# Editing an antibody against a bacterial HEAT repeat protein

Let's begin with a histidine, the only one in our target. It sits on a helix, beside a stretch of small and greasy side chains, with charged residues farther along the site. The target is a HEAT repeat domain-containing protein from candidate-phyla bacteria, possibly just one domain of it.

Here is the target: MLIQTDDALVGLILQVAARDASIARVLRDICALEPRVRRSALGLVGVHAAGRRVAPDFAECLGALGRDEVARRIAEALAPR

And here is our starting binder, an antibody Fv: VH: QVQLVQSGPEVKKPGASVKVSCKASGYTFTDYAYSWVRQAPGQGLEWLGWIDALNGKTNYAQKFQGRVTMTTDTSTSTASMELRSLRSDDTAVYYCARMLFLNFGDIIVPLRAEGTPWGQGTLVTVSS VL: DIQMTQSPVSLSASVGDRVTITCRASQSVYNGLNWYQQKPGRAPKLLIYYASNRQTGGPSRFSGRGSETEFSLTISSLQPEDFATYYCQQGYSTPWTFGQGTKLEIK

Here is the predicted structure of the unmutated complex.
Amino acid sequence: MLIQTDDALVGLILQVAARDASIARVLRDICALEPRVRRSALGLVGVHAAGRRVAPDFAECLGALGRDEVARRIAEALAPR
Amino acid sequence: QVQLVQSGPEVKKPGASVKVSCKASGYTFTDYAYSWVRQAPGQGLEWLGWIDALNGKTNYAQKFQGRVTMTTDTSTSTASMELRSLRSDDTAVYYCARMLFLNFGDIIVPLRAEGTPWGQGTLVTVSS
Amino acid sequence: DIQMTQSPVSLSASVGDRVTITCRASQSVYNGLNWYQQKPGRAPKLLIYYASNRQTGGPSRFSGRGSETEFSLTISSLQPEDFATYYCQQGYSTPWTFGQGTKLEIK
């Protein structure tokens, strides 16, 4: 059982983005999407992930990215300077 | 403005190769992937593959595996597709299209962040 | 490979008509379905993505519905500029595949 706040999940997501430019690009772009479009895209990711063994943190991070506050914070943190 | 401009028409003989280029402008080239789609005269659309401009990774449709090579040149913001061992049924208009996708290595899901620009198309004619 | 089957193959309709084009997938593509419009001599243009999201700036008369294996595109009041060929395309699993197209002609 995993209990994580949005602050903890944002931190985890940004740590992954800092280590992988491909993931950073995708996170920046998915978090900047309009909320309805973002949730549609995350639904497809979720379906693909369900066909695989993924870490529990991955699924929880996917859920967090669907929340508008989390997405806004990620988009702001990864915005080009 | 966001734009993809493709190289001009080609006429080739069976057995030859063709390279079609697609020059991007108006945005950061390495932020996207590029899909190649063709359309034979009077026919529908057929996807050939994509290339990720950030890391050079490719995914080719099985039908074209072994005959197609997709590349990018970040210094010129250009995606290219080479199709080898041409046959008459390769006669088509070839399009490049910008795309965005999620790539976590194991999970690849296309995304649509904005309007998807397509190039104007390149007619490749293969005739004996 | 996931086969996409469109119907009808062609359609004639009058300005102001409501038209519906359908698309069926040979297996579930969830919401990973796009619709394109293509006019003669031009590149395809994205109209609808993720089954029901209109491209920004697109005409509100276009709407998409469906999920899993059955999808439709509806034009609520046909305009002269809607004369084109329409394609569905699944973007769920590679190779990405297109329907065969629906040619819409204005009477």
């Amino acid at each position: 059982m995993l209990i994580q706040t949005d602050d903890a999940l944002v931190g985890l997501i940004l740590q992954v983005a800092a280590r992988d430019a491909s993931i950073a690009r995708v996170l920046r772009d998915i978090c900047a999407l309009e909320p309805r479009v973002r949730r549609s895209a995350l639904g497809l990711v979720g379906v693909h992930a369900a066909g695989r063994r993924v870490a529990p943190d991955f699924a929880e991070c996917l859920g967090a990215l669907g929340r508008d506050e989390v997405a806004r914070r990620i988009a702001e943190a990864l915005a080009p300077r | 403005q966001v734009q993809l401009v493709q190289s001009g028409p080609e006429v080739k003989k069976p057995g030859a190769s063709v390279k079609v280029s697609c020059k991007a402008s108006g945005y950061t080239f390495t932020d996207y992937a590029y899909s190649w789609v063709r359309q034979a005269p009077g026919q529908g659309l057929e996807w050939l593959g994509w290339i990720d401009a950030l890391n050079g990774k490719t995914n080719y449709a099985q039908k074209f595996q072994g005959r197609v090579t997709m590349t990018t040149d970040t210094s010129t913001s250009t995606a290219s597709m080479e199709l080898r061992s041409l046959r008459s049924d390769d006669t088509a208009v070839y399009y490049c299209a910008r795309m965005l996708f999620l790539n976590f290595g194991d999970i690849i899901v296309p995304l649509r962040a904005e309007g998807t620009p397509w190039g104007q198309g390149t007619l490749v004619t293969v005739s004996s | 490979d996931i086969q996409m089957t469109q119907s009808p193959v062609s359609l004639s309709a009058s300005v102001g008509d409501r038209v519906t084009i359908t698309c069926r997938a040979s297996q579930s593509v969830y919401n990973g379905l796009n619709w394109y419009q293509q006019k003669p001599g031009r590149a395809p243009k994205l109209l609808i993505y993720y089954a029901s999201n209109r491209q920004t700036g697109g005409p509100s008369r276009f709407s998409g519905r469906g999920s899993e294996t059955e999808f439709s595109l509806t034009i609520s009041s046909l305009q002269p500029e809607d004369f084109a060929t329409y394609y569905c395309q699944q973007g769920y699993s590679t190779p990405w595949t297109f329907g065969q197209g629906t040619k819409l002609e204005i009477k």

Nothing you will see is measured: structures and binding outcomes alike are predictions. Numbering runs sequentially along each chain, and residues without a heavy-chain or light-chain label belong to the target.

That histidine is His48. The binder's CDR-H3 lies against it and the hydrophobic surface nearby. The other heavy-chain loops face Arg25 and Arg28, while the light chain covers Arg36 through His48. A script picks the edits, and each trial is compared with the current lead.

## Heavy-chain p.Glu114Arg

We start in CDR-H3, where heavy-chain Glu114 has no lasting contact with the target. With arginine in its place, predicted binding stays level. The arginine forms a salt bridge with target Asp29, and heavy-chain Leu100 reaches Arg25. Perhaps water competes too well for the new bridge to pay. We keep the starting design.

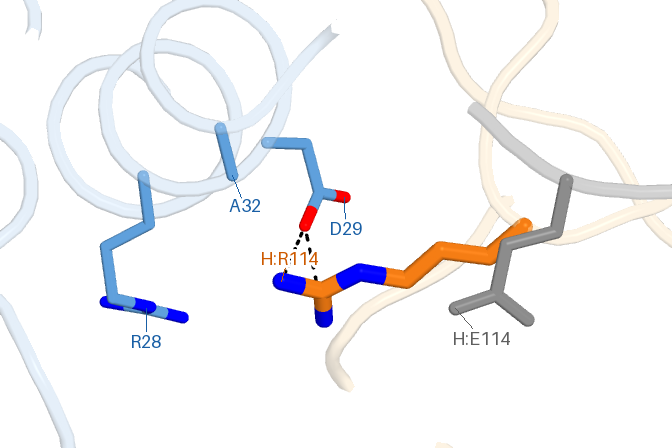
Heavy-chain p.Glu114Arg with target Arg28, Asp29 and Ala32; in close-ups the old side chain is gray, the new one orange and target residues blue. Each close-up shows one of several predicted models, with close polar atoms joined by dashes; the text counts only contacts that most of the models share.

## Heavy-chain p.Tyr32Asp

Heavy-chain Tyr32, in CDR-H1, only grazes target Arg25. The predicted outcome for aspartate is a wash. It too just grazes the arginine, so opposite charges don't guarantee a salt bridge. Meanwhile, target Asp29 trades its contact with heavy-chain Leu100 for a bridge to heavy-chain Arg112. The tyrosine stays.

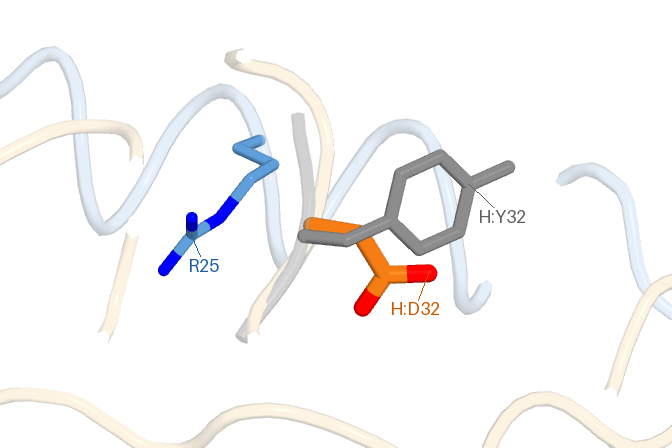
Heavy-chain p.Tyr32Asp with target Arg25.

## Light-chain p.Asn53Ser

Over in CDR-L2, light-chain Asn53 hydrogen-bonds to target Arg36. Once serine is adopted, the binder is predicted to hold the target as before. The shorter side chain gives up that bond and merely brushes Val37, while heavy-chain Leu100 picks up Arg25. The bond seems dispensable, and the current lead stands.

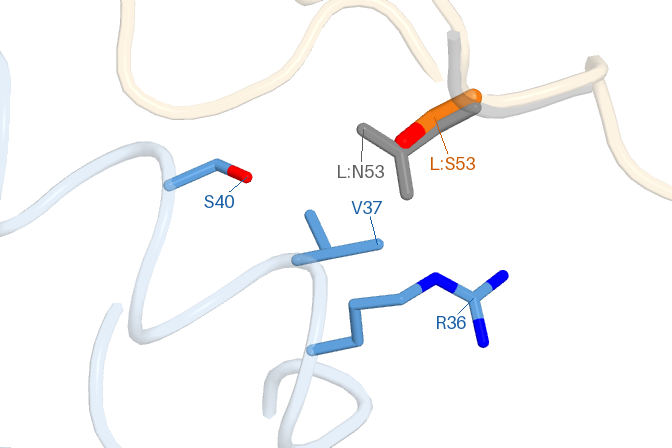
Light-chain p.Asn53Ser with target Arg36, Val37 and Ser40.

## Heavy-chain p.Asp52Tyr + p.Leu54Tyr + p.Pro110Phe + p.Thr116Ser

In CDR-H2, heavy-chain Asp52 forms a salt bridge with Arg25, and heavy-chain Leu54 rests against Ala21, Ser22 and Arg25. The CDR-H3 proline and threonine have no steady partners.

This variant is predicted to bind less strongly, so we drop it. The tyrosine at 52 cannot keep the bridge, though heavy-chain Asp31 makes one instead, and the tyrosine at 54 misses Ala21. Neither CDR-H3 replacement finds the target. Losing the charge is a plausible cause, but no edit is isolated.

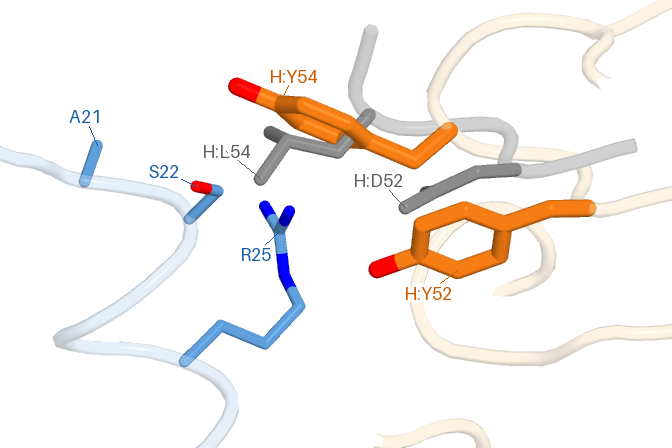
Heavy-chain p.Leu54Tyr + p.Asp52Tyr with target Ala21, Ser22 and Arg25.

## Heavy-chain p.Leu54Phe + light-chain p.Tyr30Phe + p.Asn53Asp + p.Tyr92Gly

We have met heavy-chain Leu54 by Ala21, Ser22 and Arg25, and light-chain Asn53 by Arg36. Light-chain Tyr30 touches Val47, while light-chain Tyr92 covers Val47 and His48 and makes a backbone hydrogen bond to that histidine.

Predicted binding is sharply reduced, and we discard the variant. No reliable complex emerges, so we can't read its contacts. Glycine removes a whole ring and loosens the CDR-L3 backbone, which makes it one suspect among these edits.

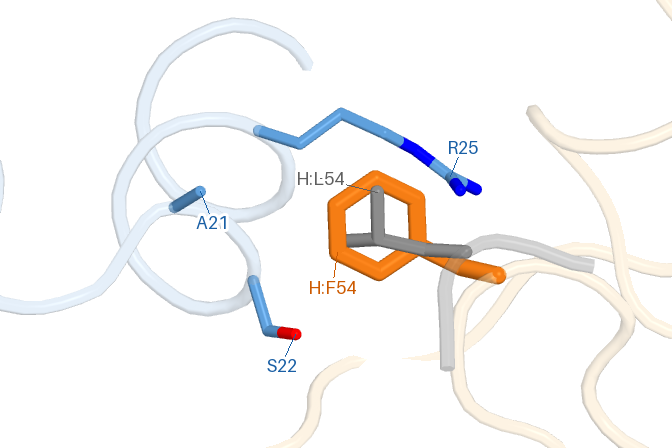
Heavy-chain p.Leu54Phe with target Ala21, Ser22 and Arg25.

## Light-chain p.Val29Ile

Light-chain Val29, in CDR-L1, lies just within reach of Leu44. With isoleucine, binding is expected to increase, and this becomes the current lead.

The isoleucine itself still hardly meets the target, so look at its neighbors. Light-chain Tyr30 gains Gly43 and Leu44, light-chain Asn31 leaves Leu44, and light-chain Asn53 hydrogen-bonds to Ser40. The extra carbon may help by reseating the loop.

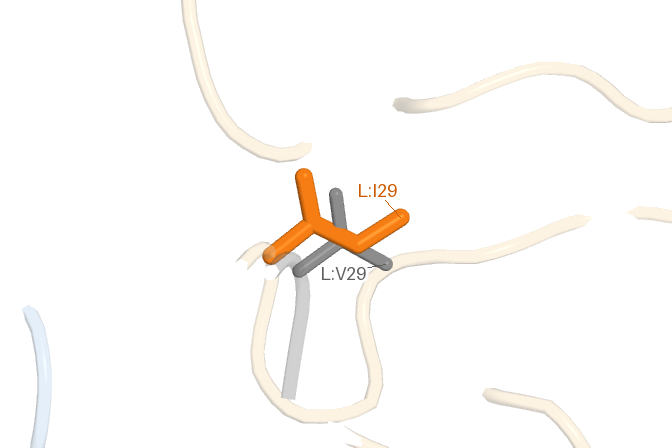
Light-chain p.Val29Ile, with no target residue close enough to draw.

## Heavy-chain p.Pro110Thr

Heavy-chain Pro110 now brushes Leu44. With threonine in place, predicted binding falls. That faint contact goes, as does the bond from light-chain Asn53 to Ser40, although heavy-chain Asn55 bonds to Ser22. Proline restricts the backbone, so it may hold CDR-H3 in a useful shape. We keep it.

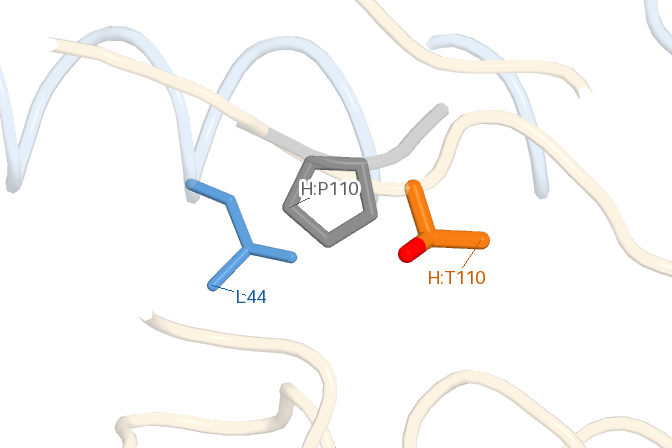
Heavy-chain p.Pro110Thr with target Leu44.

## Light-chain p.Asn53His

In the current lead, light-chain Asn53 touches Val37 and hydrogen-bonds to Ser40. The predicted outcome for histidine is a gain, and we carry it forward. Histidine keeps both interactions and also lies against Arg36. Its polar ring probably supplies packing surface that neither asparagine nor serine offers.

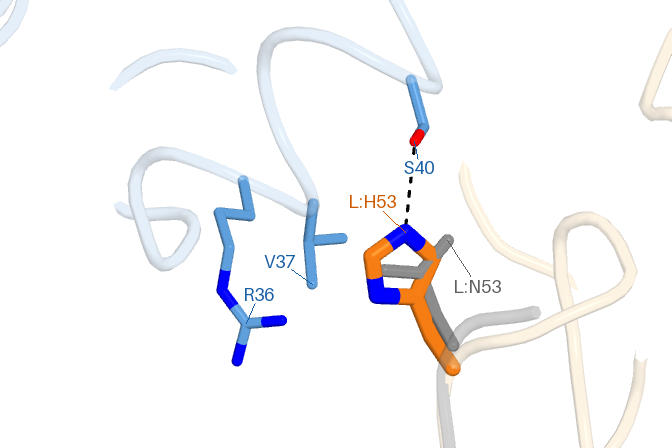
Light-chain p.Asn53His with target Arg36, Val37 and Ser40.

## Heavy-chain p.Arg112Val + light-chain p.Pro95Ser

Heavy-chain Arg112 leans on target Leu33; light-chain Pro95, in CDR-L3, has no steady partner. With both replaced, the binder is predicted to bind more tightly, and we keep the pair.

The valine only skims Leu33, and the serine stays clear. Heavy-chain Tyr32 gains a hydrogen bond to Asp29, but light-chain Tyr50 loses Leu44 and light-chain Tyr92 loses Val47. These contacts don't clearly explain the gain, or say which edit earns it.

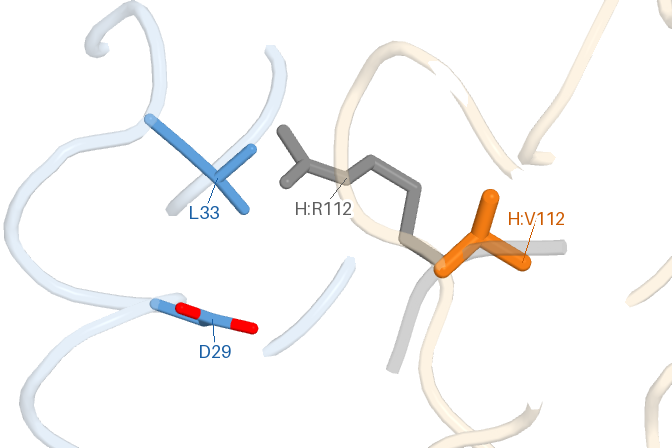
Heavy-chain p.Arg112Val with target Asp29 and Leu33.

## Heavy-chain p.Ile107Leu + p.Leu111Ile + p.Ala113Thr + p.Glu114Arg

All of these lie in CDR-H3. Heavy-chain Ile107 touches Ala49, and heavy-chain Leu111 touches Val26 and Ile30. The alanine grazes Asp29 and Leu33, the glutamate just Leu33.

This variant is predicted to bind more strongly and becomes the current lead. The new leucine spans His48, Ala49 and Phe58, the isoleucine keeps Val26 and Ile30, and the threonine settles against Asp29 and Leu33. Light-chain Tyr50 regains Leu44. The arginine, neutral alone earlier, only skims Leu33. A closer fit seems the likely reason, but credit belongs to the set.

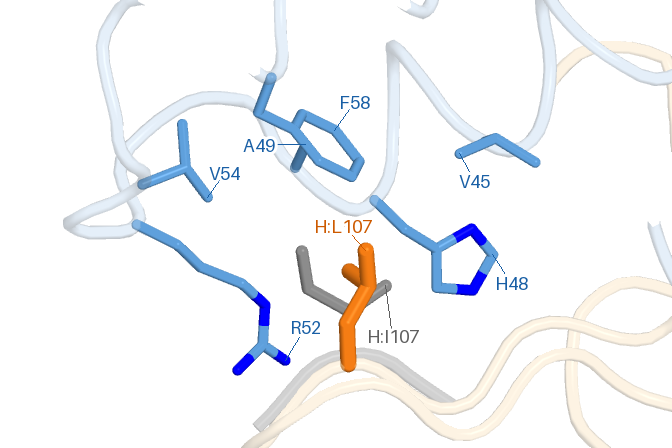
Heavy-chain p.Ile107Leu with target Val45, His48, Ala49, Arg52, Val54 and Phe58.

## Heavy-chain p.Pro110Phe

We return to heavy-chain Pro110, still at the fringe of Leu44. Phenylalanine reduces predicted binding, so the proline stays. The ring gets no better hold on Leu44. Heavy-chain Ile111 loses Val26 and heavy-chain Thr113 loses Leu33, though heavy-chain Arg114 bridges to Asp29. As with threonine, a disturbed loop shape would fit.

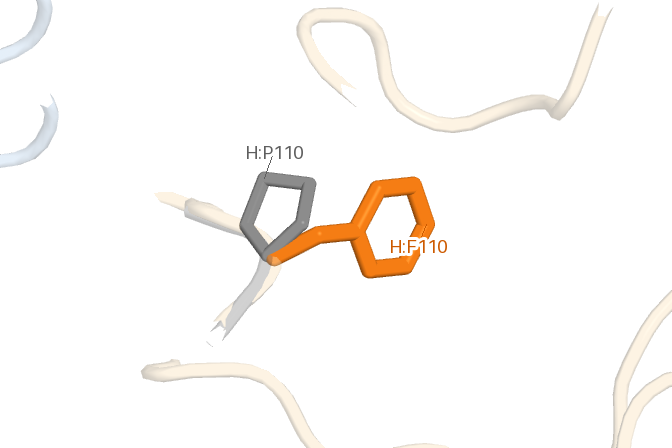
Heavy-chain p.Pro110Phe, with no target residue close enough to draw.

## Heavy-chain p.Asp52Trp + p.Phe101Ile + p.Asp106Trp + p.Ile108His

Heavy-chain Asp52 bridges to Arg25, and heavy-chain Asp106 has a backbone hydrogen bond to Arg52. The CDR-H3 phenylalanine brushes Arg25 and Val26, the isoleucine His48.

Binding is expected to decrease, and we pass on this set. Tryptophan at 106 covers Ala49, Arg52 and Val54, while positions 101 and 108 stay marginal. Tryptophan at 52 only skims Ser22, leaving heavy-chain Asp31 to bridge Arg25. Heavy-chain Leu54 loses Ala21 and Ser22, and heavy-chain Tyr32 its packing against Asp29. Those losses may outweigh the added surface.

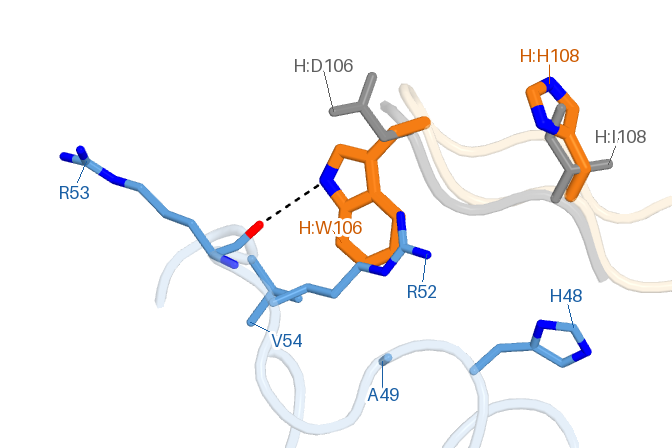
Heavy-chain p.Asp106Trp + p.Ile108His with target His48, Ala49, Arg52, Arg53 and Val54.

## Light-chain p.Tyr30Phe

Light-chain Tyr30 lies across Gly43, Leu44 and Val47. With phenylalanine in place, predicted binding holds level. The contacts are unchanged, suggesting that the ring does the work and the hydroxyl adds little. The current lead keeps its tyrosine.

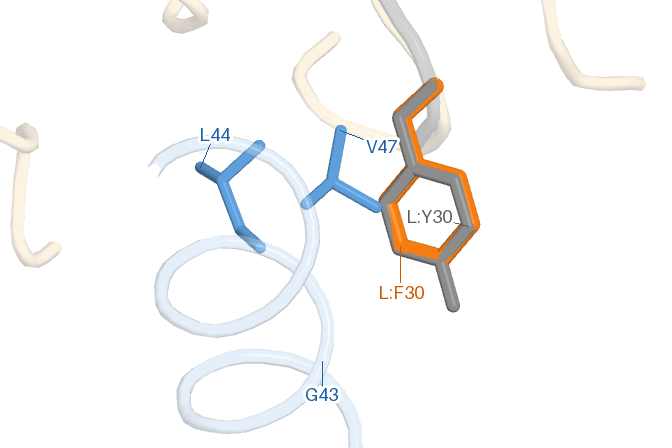
Light-chain p.Tyr30Phe with target Gly43, Leu44 and Val47.

## Heavy-chain p.Asp31Ser + p.Leu100His + p.Leu107Ser + p.Ile111Leu

Heavy-chain Asp31 touches Arg25 and bridges to Arg28. In CDR-H3, the leucine at 100 meets Arg25, Val26 and Asp29; the one at 107 meets His48, Ala49 and Phe58; and the isoleucine meets Val26 and Ile30.

The predicted outcome is a large loss, and we keep none of it. The histidine retains its partners and hydrogen-bonds to Asp29. But the Arg28 bridge goes, serine at 107 touches only Arg52, and leucine at 111 loses Val26. Neighboring contacts shuffle too. One new hydrogen bond probably can't repay the lost charge pairing and hydrophobic cover.

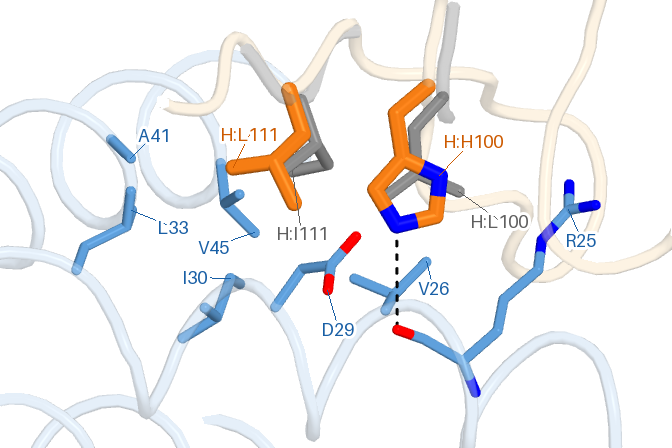
Heavy-chain p.Leu100His + p.Ile111Leu with target Arg25, Val26, Asp29, Ile30, Leu33, Ala41 and Val45.

## Heavy-chain p.Leu102Tyr + light-chain p.Tyr30Glu

Heavy-chain Leu102 sits against Val26 and Val45, and light-chain Tyr30 against Gly43, Leu44 and Val47. With these edits, the binder is predicted to bind far more loosely, so we reject them. No trustworthy arrangement is found. Tyrosine may be too bulky beside the valines, or glutamate may resist burial against a nonpolar patch.

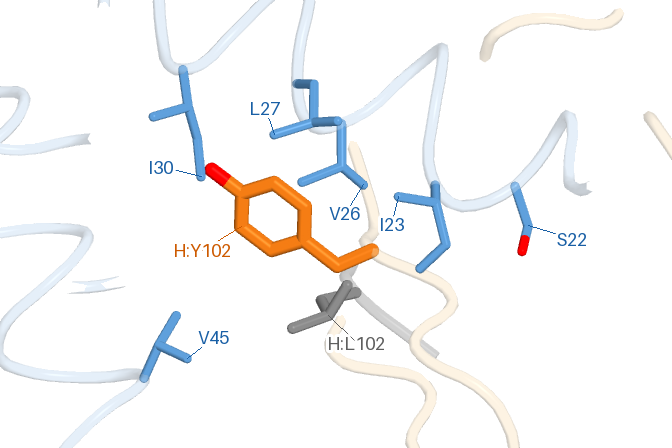
Heavy-chain p.Leu102Tyr, laid onto the earlier design's pose, with target Ser22, Ile23, Val26, Leu27, Ile30 and Val45.

## Heavy-chain p.Pro110Arg + p.Thr113Leu

Heavy-chain Pro110 grazes Leu44, and heavy-chain Thr113 rests against Asp29 and Leu33. This variant is predicted to bind much less strongly and is set aside. Its placement is too uncertain to interpret. Losing the proline fits our earlier trials, though the leucine could contribute.

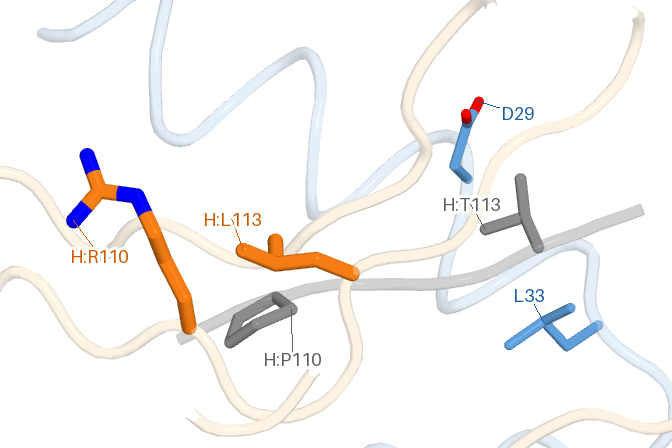
Heavy-chain p.Thr113Leu + p.Pro110Arg, laid onto the earlier design's pose, with target Asp29 and Leu33.

## Heavy-chain p.Tyr32Ile + p.Asp52His + p.Ile108Arg + p.Arg114Met

Heavy-chain Tyr32 touches and hydrogen-bonds to Asp29, and heavy-chain Asp52 bridges to Arg25. The CDR-H3 isoleucine and arginine brush His48 and Leu33, respectively.

Predicted binding drops steeply, and the current lead stands. The binder shifts position, and of the new residues only methionine holds a contact, with Leu33. Heavy-chain Asp31 loses its Arg28 bridge, and heavy-chain Leu54 leaves Ala21 and Ser22. Removing polar anchors together may let this edge slip.

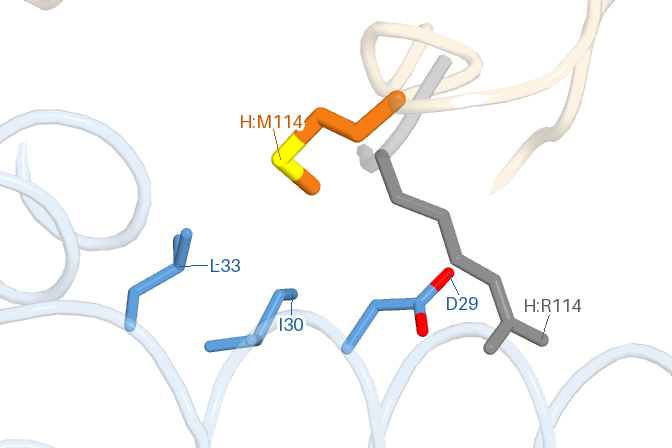
Heavy-chain p.Arg114Met with target Asp29, Ile30 and Leu33, the old binder laid onto the new pose.

## The resulting design

Our best design carries heavy-chain p.Ile107Leu + p.Leu111Ile + p.Arg112Val + p.Ala113Thr + p.Glu114Arg and light-chain p.Val29Ile + p.Asn53His + p.Pro95Ser. It is predicted to bind far better than the start, with a confidently modelled interface.

Its sequence is: VH: QVQLVQSGPEVKKPGASVKVSCKASGYTFTDYAYSWVRQAPGQGLEWLGWIDALNGKTNYAQKFQGRVTMTTDTSTSTASMELRSLRSDDTAVYYCARMLFLNFGDLIVPIVTRGTPWGQGTLVTVSS VL: DIQMTQSPVSLSASVGDRVTITCRASQSIYNGLNWYQQKPGRAPKLLIYYASHRQTGGPSRFSGRGSETEFSLTISSLQPEDFATYYCQQGYSTSWTFGQGTKLEIK

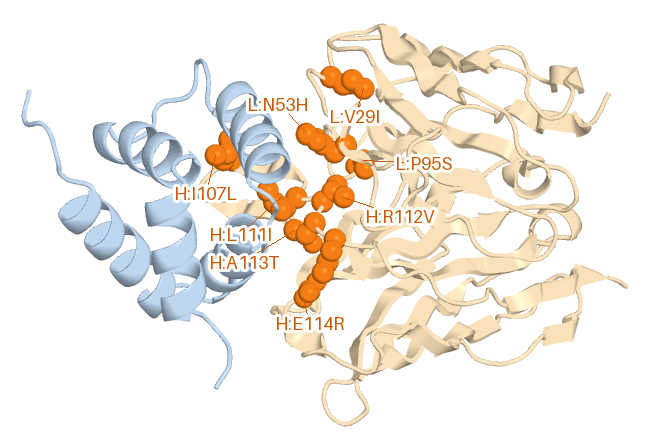
The whole complex, target pale blue and binder pale orange, with side chains that differ from the start as orange spheres.

## What this target wants

The predictions favor a hydrophobic CDR-H3, with heavy-chain Leu100, Leu102, Phe104, Leu107, Val109 and Ile111 covering the surface around target Val26, Ile30, Val45, His48 and Phe58. Heavy-chain Pro110 appears to support that loop.

At the charged edge, they favor heavy-chain Asp31 and Asp52 opposite Arg28 and Arg25, with heavy-chain Tyr32 and Thr113 meeting Asp29, though the evidence comes mostly from combined edits.

On the light chain, they favor isoleucine at 29, an aromatic ring at 30 and histidine at 53, while the tyrosines at 49, 50 and 92 cover the helix from target Val37 to His48.

They argue against replacing that heavy-chain proline and, less directly, against removing the aspartates or putting small, polar or charged side chains on the hydrophobic patches. And an added salt bridge or a larger ring does not by itself improve predicted binding.